# Side-chain changes in a minibinder against 6,7-dimethyl-8-ribityllumazine synthase

Target sequence: MTRLGLVVAEFNRSVTERMEAAAREAAADADAAITDTVHVPGAYDSPLAADRLARRDDIDAVAVVGAIVTGDTDHDHVIASATADTLTDVSLERDTPVTFGVSGPGMSGAEARERVEKGAAAVESAVSLTQEL

Starting binder: RRRRSFDALAAAQLAHLQSLLDAAEDEEDDEDNAAYGSGYREARFLRRVISRFLRRVERRRRRRR

The two are predicted to dock like this:
């Protein structure tokens, strides 16, 4: 049984709540346990939470759920890039898969609401990767 | 985890990133004007994330040789 850490960003909660629900349904369907869930303010806060979860002996992989619904500014893209790079560094440092269920950057609220299944996909990927390791 | 598992972990993490890129490219292909759609923007973002990730993986591999 795969044991998952789940990180949920609260920014854009109307989207991320649904992404979290989809992620939990996917875990149940895959017979995976969500050992712990950490809620963080925004997606760019997720690397610290992911690192703490990835250090645990009872967590095999971490899935990150969030939405970066943005206007047309480069700042959201820069923040998203730094977050993604840091999450992949957490993966390499902790020898633990870290999967992305993040809508955006560069996505409207309407587009993000239509893609809440990215939360499920992140969990499905995490389960698949732990079975391959 | 062991050092041999580093290569396995890096490959697994890359496979995840590649799957995200593939999904974004599929959305890009379905858009009427791909240059302006969210799939195009997401794919561009993910290509850059993957490129930087591979550099960090390779840098770590060279230190091991």
């Amino acid at each position: 049984m795969t044991r998952l850490g789940l990180v949920v960003a609260e920014f854009n909660r109307s989207v991320t709540e649904r992404m979290e629900a989809a992620a939990r349904e996917a875990a149940a369907d895959a017979d995976a346990a969500i050992t712990d869930t950490v809620h963080v303010p925004g997606a760019y806060d997720s690397p610290l939470a992911a690192d703490r979860l990835a250090r645990r002996d009872d967590i095999d992989a971490v899935a990150v759920v969030g939405a970066i619904v943005t206007g047309d500014t480069d700042h959201d893209h820069v923040i998203a890039s730094a977050t993604a790079d840091t999450l992949t560094d957490v993966s390499l440092e902790r020898d633990t898969p870290v999967t992305f269920g993040v809508s955006g950057p560069g996505m409207s609220g309407a587009e993000a609401r239509e893609r809440v299944e990215k939360g499920a996909a992140a969990v499905e990927s995490a389960v698949s990767l732990t079975q391959e390791l | 985890r062991r050092r041999r598992s580093f290569d396995a972990l890096a490959a697994a993490q890359l496979a995840h990133l590649q799957s995200l890129l593939d999904a974004a490219e599929d959305e890009e292909d379905d858009e009427d004007n791909a240059a302006y759609g969210s799939g195009y923007r997401e794919a561009r973002f993910l290509r850059r994330v993957i490129s930087r990730f591979l550099r960090r993986v390779e840098r770590r591999r060279r230190r091991r040789r």

All structures and binding outcomes described here are computed rather than measured.

## p.Arg1Lys

Arg1, at the tip of the binder's N-terminal loop, only grazes target Asp95. If p.Arg1Lys is introduced, the prediction for binding is an improvement, and this variant becomes the baseline.

Lys1 hydrogen-bonds to target Thr96 and to the backbone of Ala54, Arg56, Asp57 and Ile59, while binder Arg4 gains a backbone hydrogen bond to Asp95. Lysine's compact ammonium group probably fits among the backbone carbonyls better than arginine's broad guanidinium.

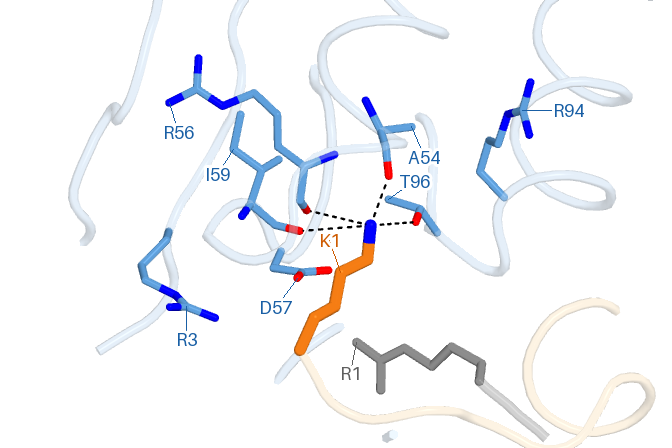
p.Arg1Lys near target Ala54, Arg56, Asp57, Ile59 and Thr96, with the old binder laid onto the new pose, the old side chain gray, the new one orange and target residues blue. Dashes in these pictures mark polar contacts in a single prediction; the text follows the consensus of the predictions, so the two can differ.

## p.Ala8Pro

Ala8, in the binder's first helix, lightly brushes target Leu133. The computed effect of p.Ala8Pro is to destabilize the complex.

Pro8 is equally peripheral, but binder Lys1 loses its bonds to the backbone of Ala54, Arg56 and Ile59, and binder Asp7 comes near the like charge of target Asp95. Proline lacks an amide hydrogen and may distort the helix, displacing the loop before it.

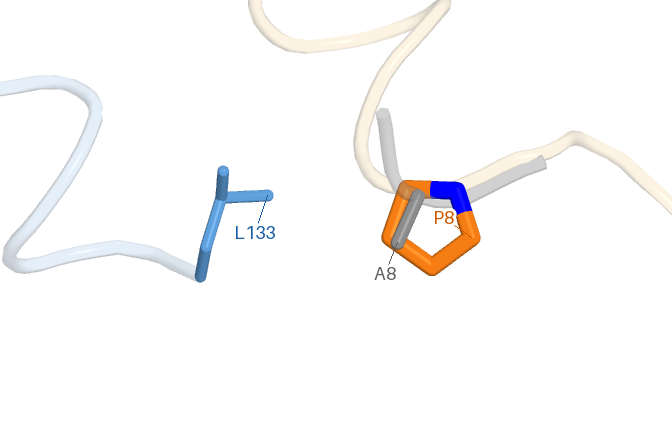
p.Ala8Pro beside target Leu133.

## p.Glu42Gln

Glu42, in the binder's second helix, rests on target Met107 and forms a salt bridge with Lys118. Versus the baseline, p.Glu42Gln is predicted to bind about equally well, and it is not kept.

Gln42 gives up the bridge, but lies against Gly104 and Met107 and hydrogen-bonds to the backbone of Pro105. The neutral amide seems to trade one polar contact for another of similar worth.

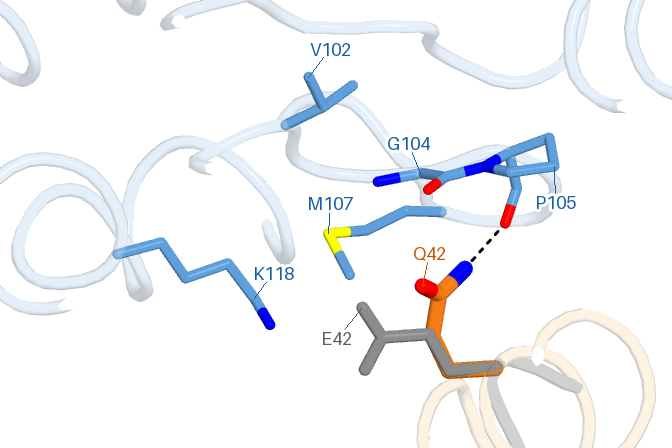
p.Glu42Gln with target Gly104, Pro105, Met107 and Lys118.

## p.Leu20Lys

Leu20, in the binder's first helix, sits against target Phe100. With p.Leu20Lys, modelled binding drops.

Lys20 still touches Phe100 and hydrogen-bonds to its backbone, but brings a positive charge close to target Lys118. Repulsion, along with the cost of drawing a charge out of water, probably outweighs the new bond.

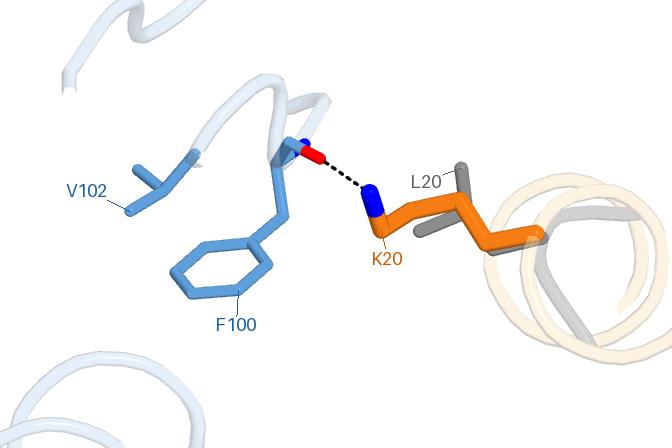
p.Leu20Lys beside target Phe100 and Val102.

## p.Val57Thr

Val57, in the binder's second helix, contacts target Leu92. For binding, p.Val57Thr is a predicted impairment.

Thr57 keeps the contact, so the contacts alone do not explain the loss. Threonine has valine's shape with a hydroxyl in place of a methyl, and that polar group is probably a poor partner for leucine.

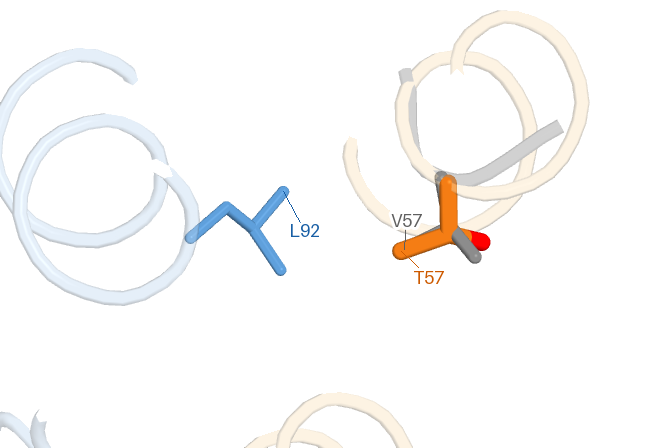
p.Val57Thr beside target Leu92.

## p.Gln13Leu

Gln13, in the binder's first helix, hydrogen-bonds to target Ser91 and the backbone of Val98. If p.Gln13Leu is introduced, the computed verdict is essentially no change, and glutamine stays.

Leu13 exchanges those bonds for packing against Ser91 and Leu92. Nearby, binder His16 loses its bond to Ser125 and its packing with Phe100. Added nonpolar contact may roughly repay these losses.

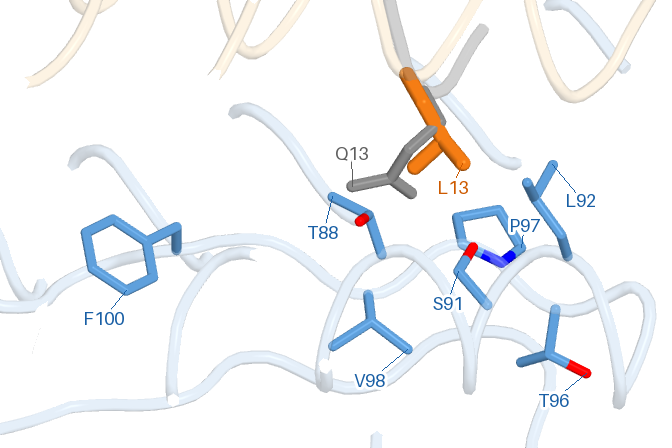
p.Gln13Leu among target Thr88, Ser91, Leu92 and Val98.

## p.Arg4His

Arg4, in the binder's N-terminal loop, lies against target Asp95 and Leu133 and hydrogen-bonds to the backbone of Asp60 and Asp95. In the model, p.Arg4His stabilizes the complex, and it joins Lys1 in the baseline.

His4 gives up Asp60 but keeps the other contacts and adds a hydrogen bond to the Asp95 side chain. The shorter, less flexible histidine may hold the loop against this aspartate at a smaller cost in freedom of motion.

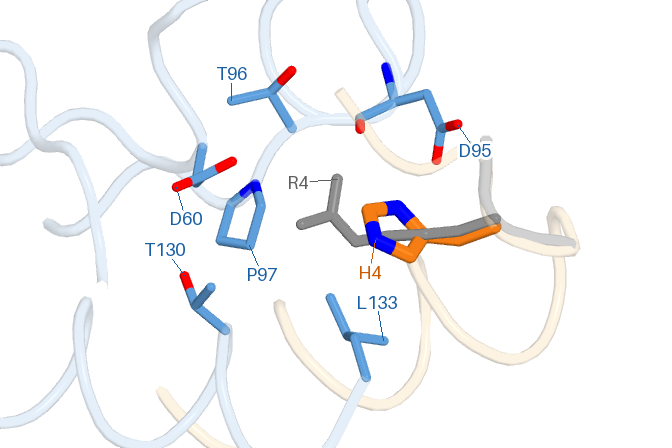
p.Arg4His with target Asp60, Asp95 and Leu133.

## p.Phe53Ile

Phe53, in the binder's second helix, covers target Thr88 and Leu92. Versus the baseline, p.Phe53Ile is predicted to bind far worse.

Ile53 reaches only Thr88. Binder Arg52 and Arg56 lose some of their hold on target Asp85, and His16 loses its bond to Ser125, although Arg52 finds Ser81. The smaller, branched side chain probably leaves a gap that unsettles both helices, so hydrophobicity alone appears insufficient.

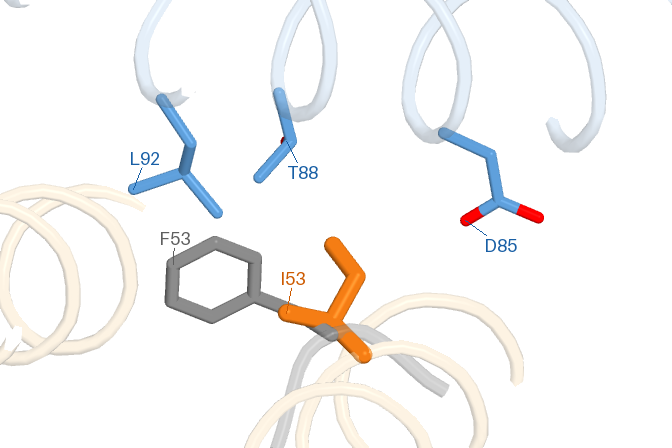
p.Phe53Ile facing target Asp85, Thr88 and Leu92.

## p.Ala15Arg

Ala15, in the binder's first helix, has only a glancing contact with target Leu129. With p.Ala15Arg, modelled binding holds steady, and the change is set aside.

Arg15 forms a salt bridge with target Glu132. At the edge of an interface, competition from water and the cost of ordering a long side chain can cancel such a gain, as may happen here.

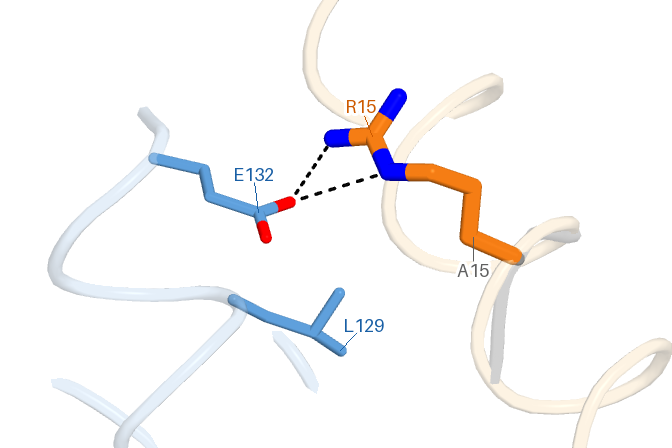
p.Ala15Arg near target Leu129 and Glu132.

## p.Arg48Gln

Arg48, in the binder's second helix, makes no lasting contact with the target. The prediction for p.Arg48Gln is a probable wash, so arginine remains.

Gln48 hydrogen-bonds to target His77, which binder Phe45 now also touches. These contacts are perhaps too peripheral to add much.

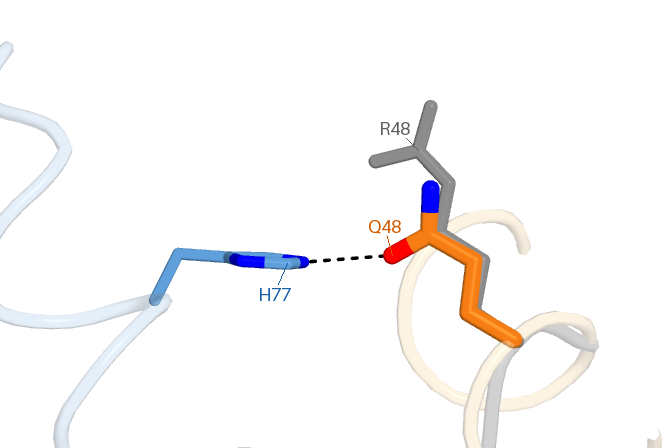
p.Arg48Gln beside target His77.

## p.Glu27Asp

Binder Glu27, in the first helix, forms a salt bridge with target Arg115. If p.Glu27Asp is introduced, predicted binding is about unchanged, and the baseline stands.

Asp27 preserves the bridge despite being a methylene shorter. The flexible arginine can presumably meet either carboxylate.

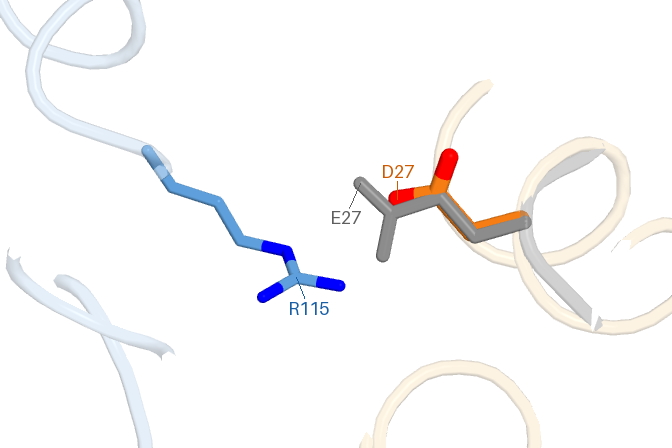
p.Glu27Asp opposite target Arg115.

## p.Leu9Lys

Leu9, in the binder's first helix, nestles among target Ser91, Leu92, Asp95, Thr96 and Pro97. The computed outcome of p.Leu9Lys is a strongly destabilized complex.

Lys9 forms a salt bridge with Asp95 and a hydrogen bond to the backbone of Leu92, but retains packing only with Asp95. Binder His4 loses hydrogen bonds to that aspartate, and Lys1 loses its bond to the backbone of target Arg56. Lysine apparently leaves the hollow unfilled and competes with His4 for its partner.

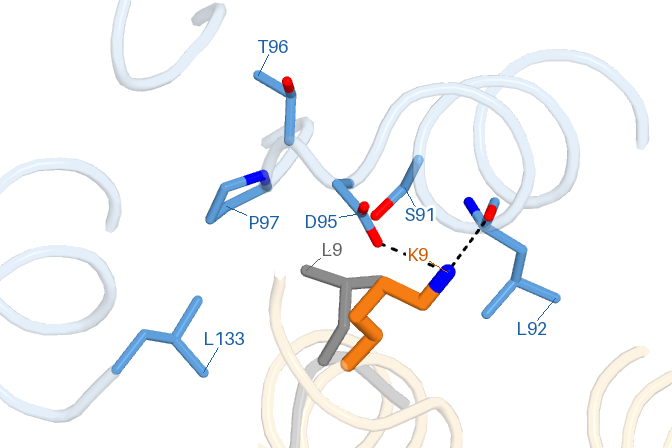
p.Leu9Lys among target Ser91, Leu92, Asp95, Thr96 and Pro97.

## p.Arg3Pro

Binder Arg3, in the N-terminal loop, skims target Asp95. Versus the baseline, p.Arg3Pro is expected to bind about as well, and it is not adopted.

Pro3 is similarly detached. Binder Lys1 loses packing with Ile59 and Thr96 but gains a backbone bond to Asp57. This loop position seems to accommodate proline more readily than helical position 8 does.

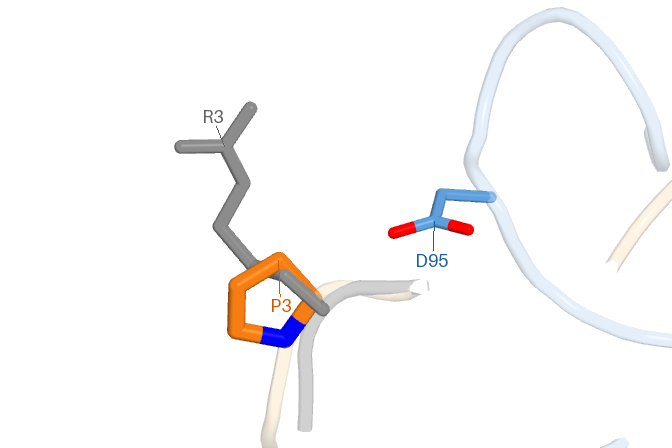
p.Arg3Pro near target Asp95.

## p.Lys1Leu

Binder Lys1 hydrogen-bonds to target Thr96 and the backbone of Ala54, Arg56 and Ile59. With p.Lys1Leu, binding falls in the model.

Leu1 merely rests on Asp57. Farther along the binder's loop, His4 loses hydrogen bonds to Asp95 and Arg2 loses its bond to Leu133. Leucine's side chain cannot donate hydrogen bonds, which supports the inference that lysine's ammonium group anchors the loop.

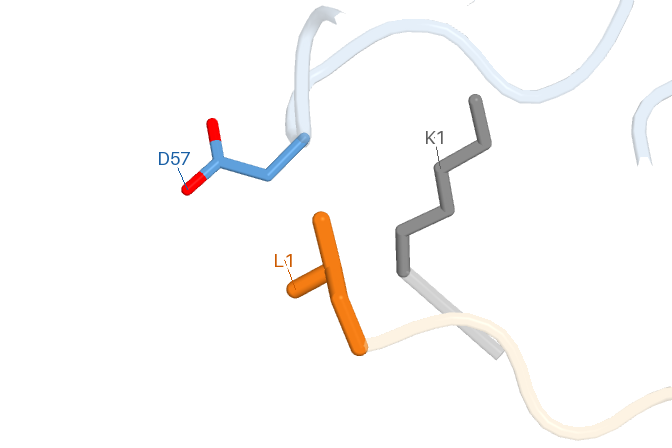
p.Lys1Leu beside target Asp57, with the old binder laid onto the new pose.

## p.Arg2Asn

Arg2, in the binder's N-terminal loop, hydrogen-bonds to the backbone of Leu133, the target's last residue. By prediction, p.Arg2Asn makes little difference to binding, and Arg2 is retained.

Asn2 loses the bond and only brushes Asp95. That link between chain ends therefore seems to contribute little.

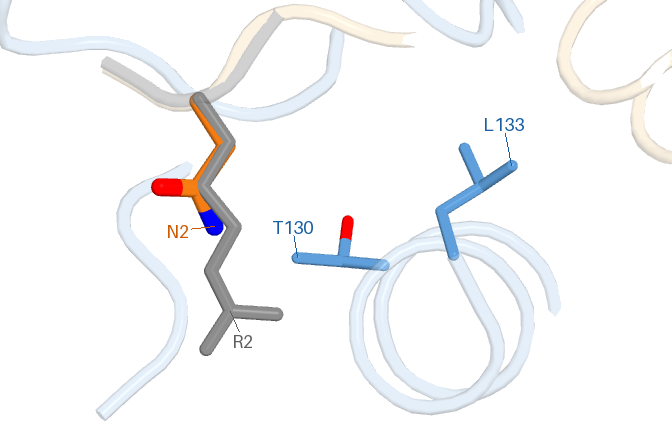
p.Arg2Asn near target Thr130 and Leu133.

## p.Val49Met

Val49, in the binder's second helix, lies against target Ala84. If p.Val49Met is introduced, the modelled result is no appreciable change, and valine stays.

Met49 keeps Ala84 and extends to target Phe100. Binder Leu17 also gains contact with Phe100, while Phe45 loses it. Packing around the ring appears to be redistributed with no net benefit.

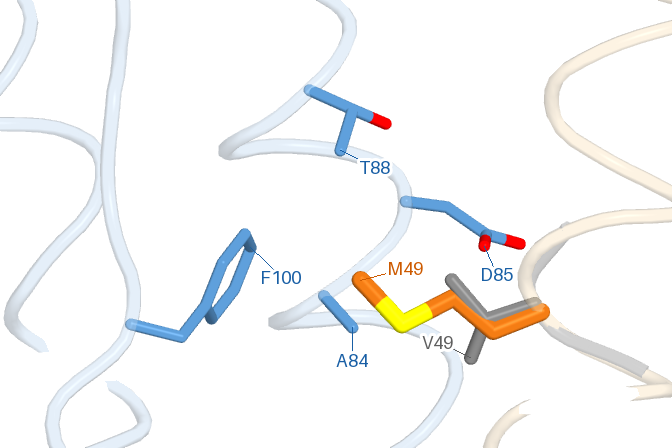
p.Val49Met with target Ala84, Thr88 and Phe100.

## p.Arg2Lys

This variant returns to binder Arg2 and its bond to the backbone of target Leu133. In the prediction, p.Arg2Lys leaves the complex about as stable as before, and it is not carried forward.

Lys2 keeps the bond and also leans on Leu133, while binder Leu17 again replaces Phe45 against target Phe100. With arginine, asparagine and lysine faring alike, position 2 appears to need neither this bond nor a positive charge.

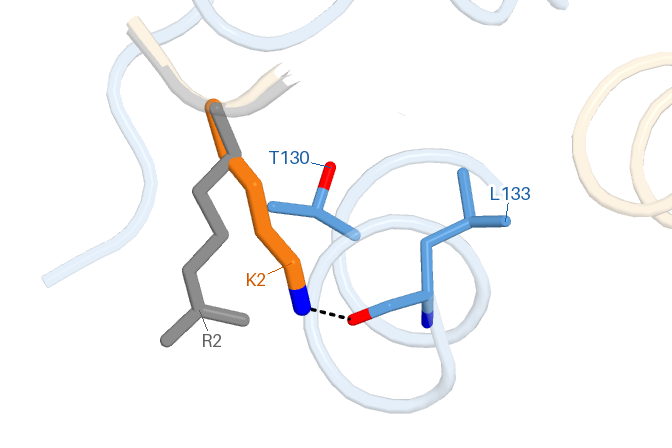
p.Arg2Lys near target Thr130 and Leu133.

## The final design

The best design carries p.Arg1Lys/p.Arg4His. It is predicted to bind far better than the starting binder, with a confidently modelled interface.

Final binder: KRRHSFDALAAAQLAHLQSLLDAAEDEEDDEDNAAYGSGYREARFLRRVISRFLRRVERRRRRRR

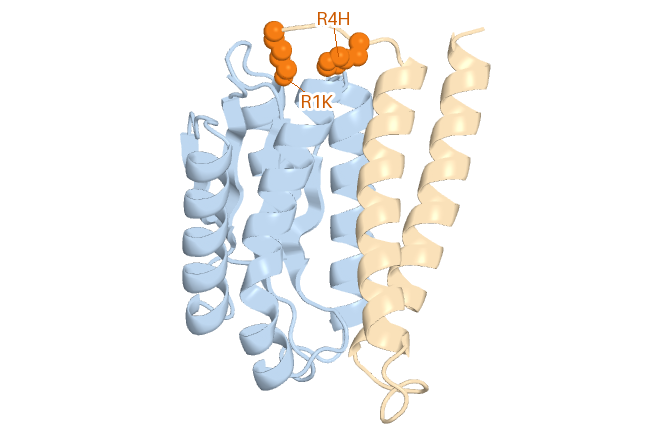
The whole final complex, with the target pale blue, the binder pale orange and the side chains that differ from the start as orange spheres.

## What the target asks of a binder

The predictions favor well-fitted nonpolar side chains at the heart of the interface: binder Leu9 in the hollow between target Ser91 and Pro97, the broad ring of Phe53 across Thr88 and Leu92, Val57 on Leu92, and Leu20 on Phe100. In the N-terminal loop they favor precise hydrogen bonding, with Lys1 reaching the target backbone around Ala54 to Ile59 and His4 engaging Asp95.

Binder Arg52, Arg56 and Arg60 pair with the acidic stretch of target Asp85, Asp89 and Glu93, His16 bonds to Phe100 and Ser125, and Phe45 lies over Ala80, Ser81, Phe100 and Pro105. None of these binder residues is varied, so their individual worth is unknown. Positions 2, 3, 13, 15, 27, 42, 48 and 49 tolerate the changes tried, without predicted gain.

The models argue against lysine at 9 or 20, threonine at 57, isoleucine at 53, proline at 8 and leucine at 1. Above all, they disfavor giving up close nonpolar packing at 9 or 53, even where a new salt bridge or hydrogen bond appears in return.